# Substitutions in a nanobody against a Veillonella UPF0102 protein

The starting design is a 123-residue nanobody that sits against a strand and a helix of its target, the Veillonella UPF0102 protein HMPREF9282_01759.

Target sequence: MTNKELGNFGETKACEYLLHNEYEIIARNIRTRYGELDIIAKKEGVLIAVEVKTRRTGQFGLPCEAVTPLKQNHIRRSLEVYLAQYSNTEISIRFDVVEVYICNGTHHEIRHLKGCFC

Starting nanobody: EVQLVESGGGLVQAGGSLRLFCAASGFTVSDGGIAWLRQAPGKRREWVATIGSGGSTYYADSVKDRFTISRDNAKNTVSLQMNSLKPEDTAIYFCARSQFDVWSGDPGLYDYWGQGTQVTVSS

Computed backbone of the complex, before any changes:
Amino acid sequence: MTNKELGNFGETKACEYLLHNEYEIIARNIRTRYGELDIIAKKEGVLIAVEVKTRRTGQFGLPCEAVTPLKQNHIRRSLEVYLAQYSNTEISIRFDVVEVYICNGTHHEIRHLKGCFC
Amino acid sequence: EVQLVESGGGLVQAGGSLRLFCAASGFTVSDGGIAWLRQAPGKRREWVATIGSGGSTYYADSVKDRFTISRDNAKNTVSLQMNSLKPEDTAIYFCARSQFDVWSGDPGLYDYWGQGTQVTVSS
């Protein structure tokens, strides 16, 4: 499985997980000059930017890897640009990470870190 | 009366090159992001490349290092140079304007579209 195929698989599984947990998927793969937003989801009036991290269990070094301050800034700025096209700016926002661990081909596990940063 | 008109499409053999043009009228091409998108038969439109209002260029992974987007402000045009073409590049290619320098395959992000130009890459 190529890195592109691995990333596509992980994003698909993240979306399935979010849908099963009653999130609405608003948008995927939104691009700005600051970077890409993987998934924009909504639940209970909160808009959530979800960063998807896909990993193989055989390369499992640290249980959880924090999104770097630089990456956090890029995600935040990208969401601001995305939201500029809407007139209503009174929206509660949250930033999540969904980690997808790949086991034996299609077998996988999900770890959802809610409110990972601000 | 904003208009975008594509040209330069055609039939080309795999490994070949083609250059598409997008002529703009009713606005200046540097006033917003101009993107190329493509739609293969039976598939959704997908984003290909963008030149932002500030002149920065961005590419989908599938075309990076093979395609080059550029802008000619004097002619009010944007072009897409496509090299090392593959059968998978066969599609109708559209140019579109993004109001906010945001791009994706979602047609709703673009306020104006060209008519499209067909690119066919034979194996």

The nanobody's CDR3 loop makes most of the contact. Phe100 rests on target Gln85, Val102 on target Val81 and Tyr82, and Ser104 on target Ile30, while Trp103 lies against target Arg31 and Thr32. Outside that loop, framework Trp47 meets target Arg31, and Tyr58 of CDR2 meets target Arg33.

All structures and binding effects here are computed, not measured. Numbering is sequential along each chain and follows no antibody scheme. Every substitution is in the nanobody, and each mutant is compared with its parent, the best design so far.

## Valine in place of Trp103

What happens to binding with valine in place of Trp103?

Prediction: Binding decreases. Trp103 lies against target Arg31 and Thr32 and forms a backbone-to-backbone hydrogen bond with that arginine. The mutant has no reliable pose, perhaps because valine is too small to cover this stretch of strand.

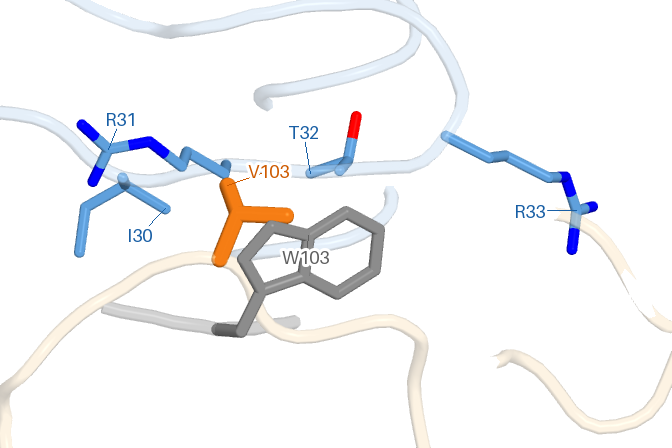
Valine (orange) in place of Trp103 (gray), overlaid on the parent's pose, with target Ile30 to Arg33 in blue. Here and below, any dashes link polar atoms that lie close in one sampled model; the text follows the consensus of the predictions, so the two can differ.

## Aspartate in place of Gly54

Is complex formation favored or disfavored by aspartate in place of Gly54?

Prediction: Favored. This CDR2 glycine has no consistent contact, whereas aspartate just grazes target Arg33. Attraction between opposite charges may help even without a close pairing. This mutant becomes the parent.

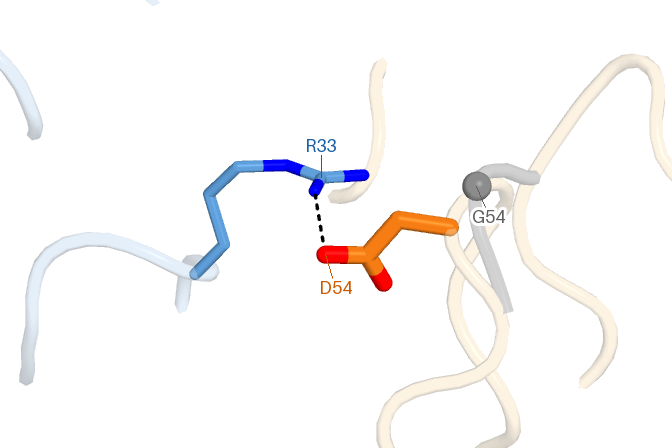
Aspartate in place of Gly54, with target Arg33.

## Aspartate in place of Ser104

Which binds more strongly, the parent or the mutant with aspartate in place of Ser104?

Prediction: The parent, by far. Ser104 rests on target Ile30, and the mutant cannot be placed with confidence. A charged group probably pays heavily for shedding water beside that hydrophobic side chain.

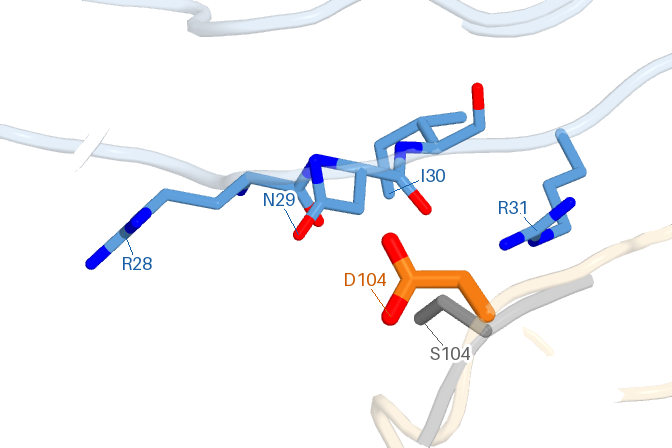
Aspartate in place of Ser104, overlaid on the parent's pose, with target Arg28 to Arg31.

## Glutamine in place of Val102

Would glutamine in place of Val102 loosen the nanobody's grip?

Prediction: Yes, greatly. Valine nestles against Val81 and Tyr82 of the target helix, while the mutant finds no dependable pose. A longer, polar side chain seems ill suited to this hydrophobic patch.

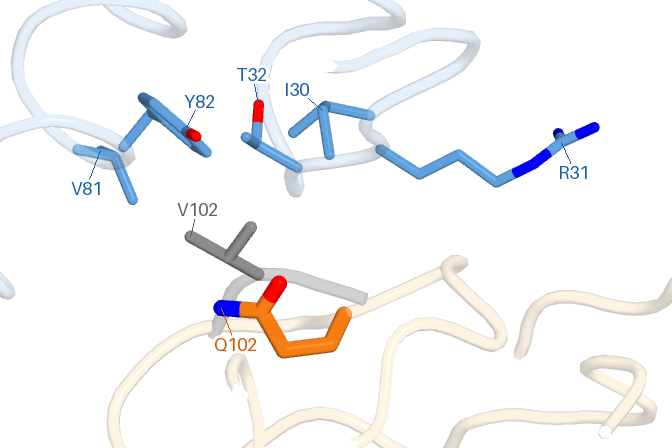
Glutamine in place of Val102, overlaid on the parent's pose, with target Ile30, Val81 and Tyr82.

## Tyrosine in place of Trp103

Does the mutant with tyrosine in place of Trp103 retain less affinity than the parent?

Prediction: Yes, far less. Tryptophan's contacts with target Arg31 and Thr32 give way to an uncertain pose. An aromatic ring alone appears insufficient, so the size and shape of tryptophan's double ring may matter.

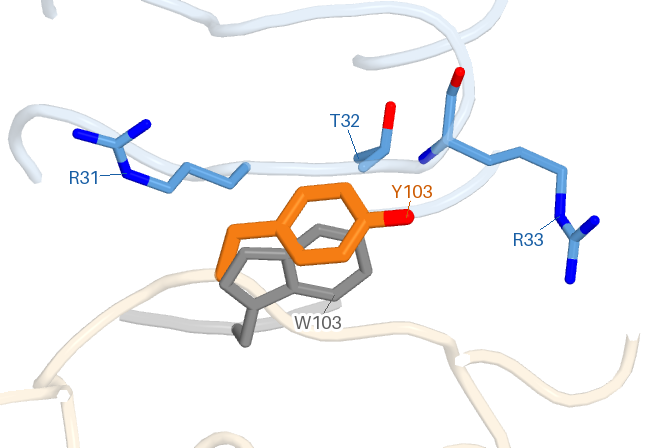
Tyrosine in place of Trp103, overlaid on the parent's pose, with target Arg31 to Arg33.

## Methionine in place of Phe100

How does methionine in place of Phe100 look for binding?

Prediction: Poor; binding deteriorates. In the parent, phenylalanine leans on target Ala84 and Gln85, but the mutant has no settled placement. Flexible methionine may brace less well against the helix.

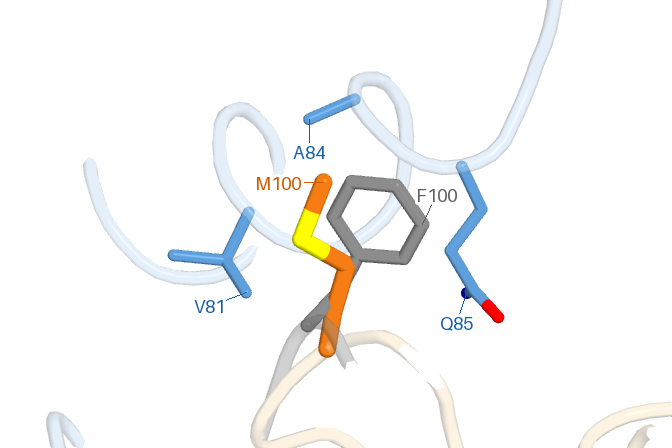
Methionine in place of Phe100, with target Val81, Ala84 and Gln85.

## Tryptophan in place of Val102

What happens to binding with tryptophan in place of Val102?

Prediction: Binding decreases sharply. Valine's fit against target Val81 and Tyr82 is replaced by no reliable arrangement. Since both glutamine and tryptophan fare badly, limited room is a plausible shared cause.

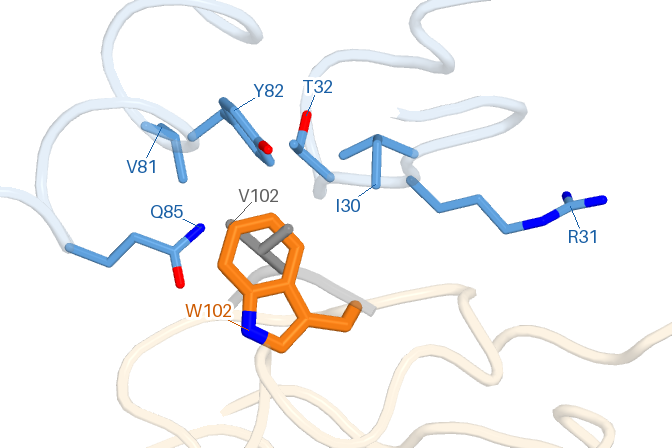
Tryptophan in place of Val102, overlaid on the parent's pose, with target Ile30, Val81, Tyr82 and Gln85.

## Glycine in place of Asp54, isoleucine in place of Trp103

Is complex formation favored or disfavored by glycine in place of Asp54 together with isoleucine in place of Trp103?

Prediction: Strongly disfavored. The mutant gives up both the aspartate near target Arg33 and the tryptophan on target Arg31 and Thr32, and its pose is uncertain. Earlier mutants suggest that both losses hurt, but their shares cannot be separated.

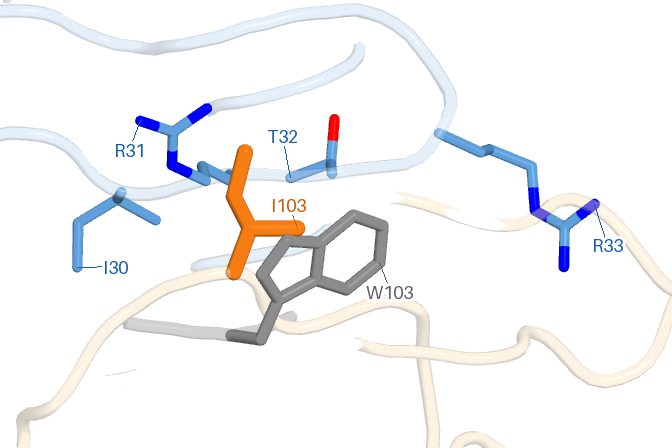
Isoleucine in place of Trp103, overlaid on the parent's pose, with target Ile30 to Arg33.

## Tryptophan in place of Val102, asparagine in place of Trp103

Which binds more strongly, the parent or the mutant with tryptophan in place of Val102 and asparagine in place of Trp103?

Prediction: The parent, by a wide margin. Its two residues span the target's helix (Val81, Tyr82) and strand (Arg31, Thr32), whereas the mutant has no convincing pose. A tryptophan next door apparently cannot stand in for Trp103.

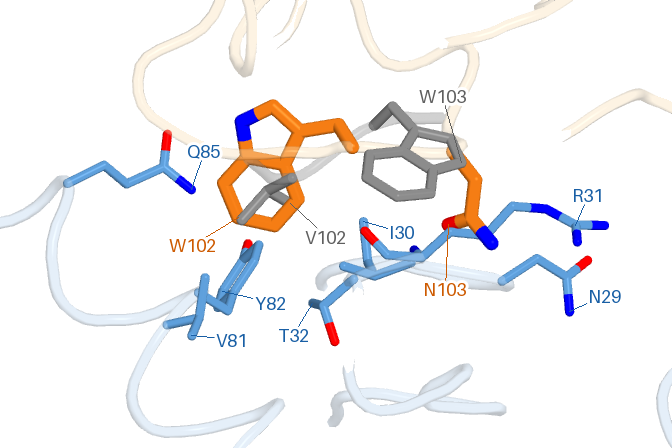
Tryptophan in place of Val102 and asparagine in place of Trp103, overlaid on the parent's pose, with target Arg31, Thr32, Val81 and Tyr82.

## Lysine in place of Asp101

Would lysine in place of Asp101 loosen the nanobody's grip?

Prediction: Yes, severely. This CDR3 aspartate only brushes target Arg31, Thr32, Arg33 and Val81, yet the lysine mutant cannot be reliably positioned. A positive charge near two arginines is probably repelled.

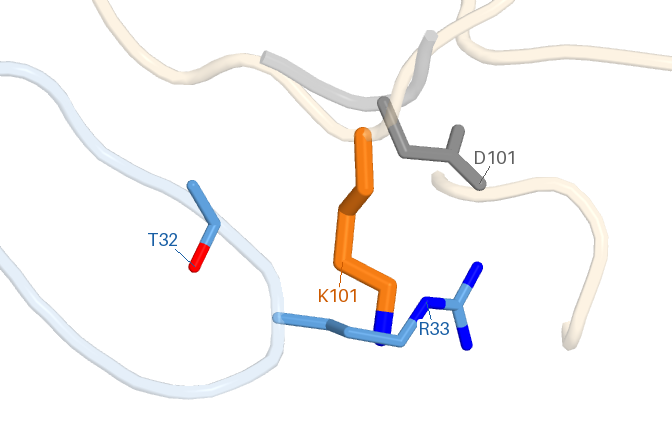
Lysine in place of Asp101, overlaid on the parent's pose, with target Thr32 and Arg33.

## Tryptophan in place of Tyr59, threonine in place of Phe100

With tryptophan in place of Tyr59 and threonine in place of Phe100, does the mutant retain less affinity?

Prediction: No, it holds more. In CDR2, Tyr59 has no steady contact, while Trp59 makes a backbone hydrogen bond to target Arg31. Thr100 keeps phenylalanine's contact with target Gln85 but not with Ala84. Elsewhere, Val102 gains contact with target Ile30, although like charges also approach: nanobody Arg44 nears target Arg28, and nanobody Asp61 nears target Glu36. Neither substitution can be credited alone, and both pass into the new parent.

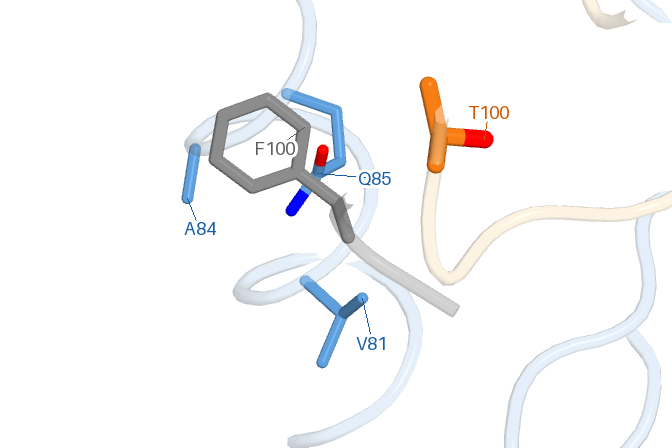
Threonine in place of Phe100, with target Val81, Ala84 and Gln85.

## Alanine in place of Asp101

How does alanine in place of Asp101 look for binding?

Prediction: Poor; binding weakens. In the current parent, Asp101 forms a salt bridge with target Arg33. Alanine merely skims that residue and target Arg31, Thr32 and Val81, so the missing charge pair is the likely cost.

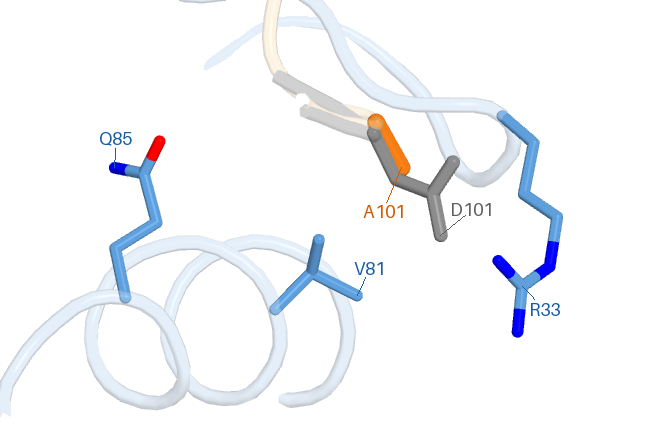
Alanine in place of Asp101, with target Arg33, Val81 and Gln85.

## Histidine in place of Tyr58, glutamate in place of Asp101

What happens to binding with histidine in place of Tyr58 and glutamate in place of Asp101?

Prediction: Binding decreases. Histidine still rests on target Arg33, glutamate keeps the salt bridge to it, and nanobody Asp61 gains a salt bridge with target Arg31. These contacts do not explain the decline, and neither substitution can be singled out.

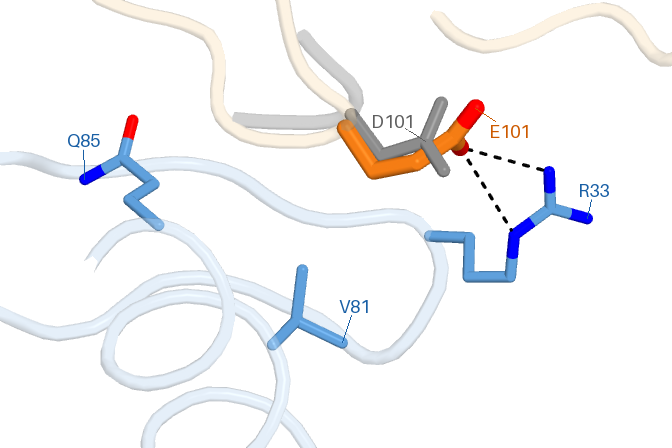
Glutamate in place of Asp101, with target Arg33, Val81 and Gln85.

## Leucine in place of Gly52

Is complex formation favored or disfavored by leucine in place of Gly52?

Prediction: Strongly favored. Where this CDR2 glycine makes no lasting contact, leucine presses against target Arg33, and Asp54 now forms a salt bridge with the same arginine. Thr100 gains a hydrogen bond to the backbone of target Val81 and contact with target Ala84.

Nanobody Arg44 no longer crowds target Arg28, though Trp47 loses its packing against target Arg31 and Trp59 its hydrogen bond to it. Leucine may steady target Arg33 between its acidic partners. This mutant becomes the parent.

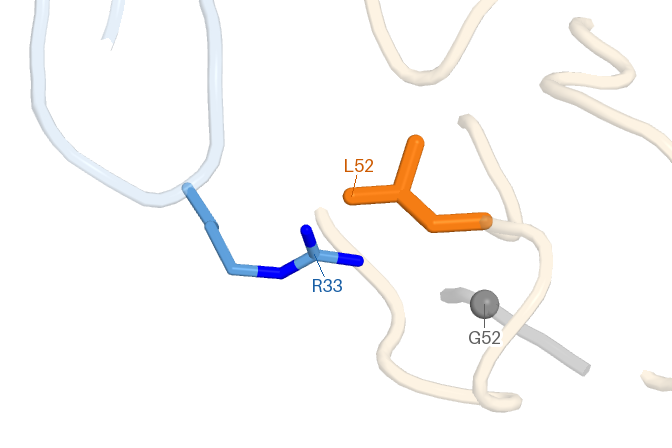
Leucine in place of Gly52, with target Arg33.

## Phenylalanine in place of Leu52

Which binds more strongly, the parent or the mutant with phenylalanine in place of Leu52?

Prediction: The parent. Phenylalanine keeps leucine's contact with target Arg33 and adds target Thr32, while nanobody Ser56 gains a hydrogen bond to that arginine. However, Val102 loses target Val81, Trp103 loses target Thr32, and Leu109 loses target Ile30. The larger ring seems to displace CDR3.

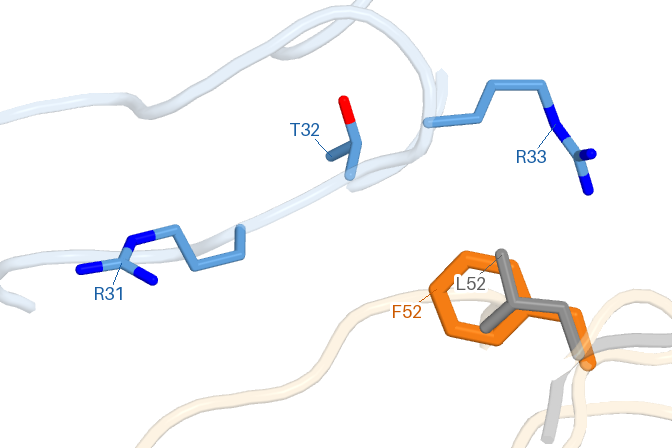
Phenylalanine in place of Leu52, with target Arg31 to Arg33.

## Threonine in place of Asp54

Would threonine in place of Asp54 loosen the nanobody's grip?

Prediction: Yes, its grip would loosen. Aspartate's salt bridge with target Arg33 disappears, and threonine makes no steady contact. With glycine also ranking below aspartate, negative charge appears to be what helps here.

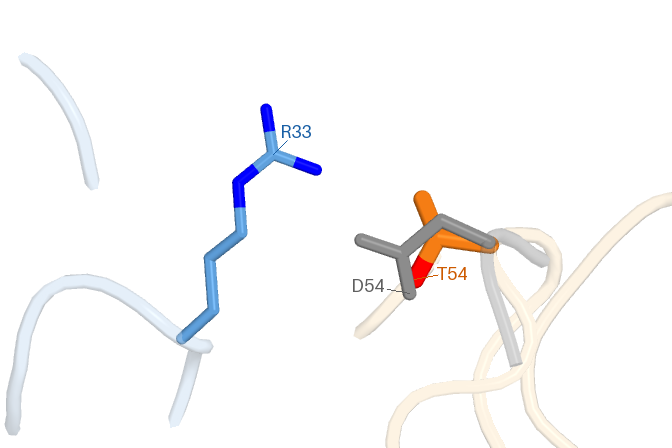
Threonine in place of Asp54, with target Arg33.

## The resulting design and the target's preferences

The best design overall carries leucine in place of Gly52, aspartate in place of Gly54, tryptophan in place of Tyr59 and threonine in place of Phe100. It is predicted to bind far better than the start, with a confidently modelled interface.

Final nanobody: EVQLVESGGGLVQAGGSLRLFCAASGFTVSDGGIAWLRQAPGKRREWVATILSDGSTYWADSVKDRFTISRDNAKNTVSLQMNSLKPEDTAIYFCARSQTDVWSGDPGLYDYWGQGTQVTVSS

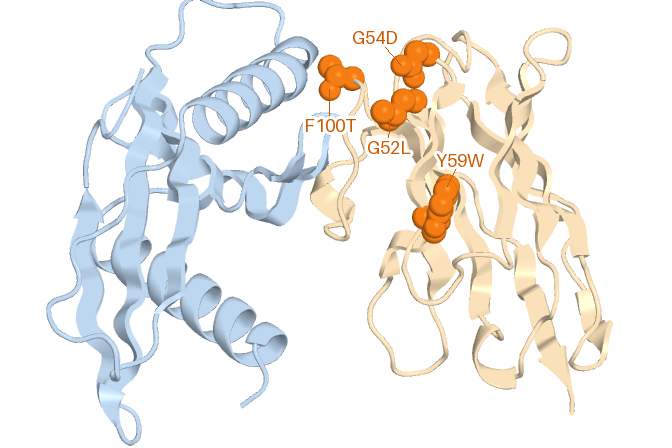
The whole final complex, with the target pale blue, the nanobody pale orange and side chains that differ from the start as orange spheres.

The predictions favor surrounding the target's loop residue Arg33 with packing from nanobody Leu52 and Tyr58 and negative charge from nanobody Asp54 and Asp101.

In CDR3, they favor compact, hydrophobic Val102 against target Ile30 and Val81, and Trp103 along target Arg31 and Thr32. Small, neutral Ser104 hydrogen-bonds to the backbone of target Asn29 and joins Leu109 against target Ile30. Nanobody Gln99 and Thr100 meet the target helix, though threonine's benefit is shown only together with Trp59.

They disfavor neutral or positive replacements for Asp101, loss of the acid at 54, a ring as large as phenylalanine at 52, methionine at 100, longer or bulkier side chains at 102, smaller ones at 103, and negative charge at 104.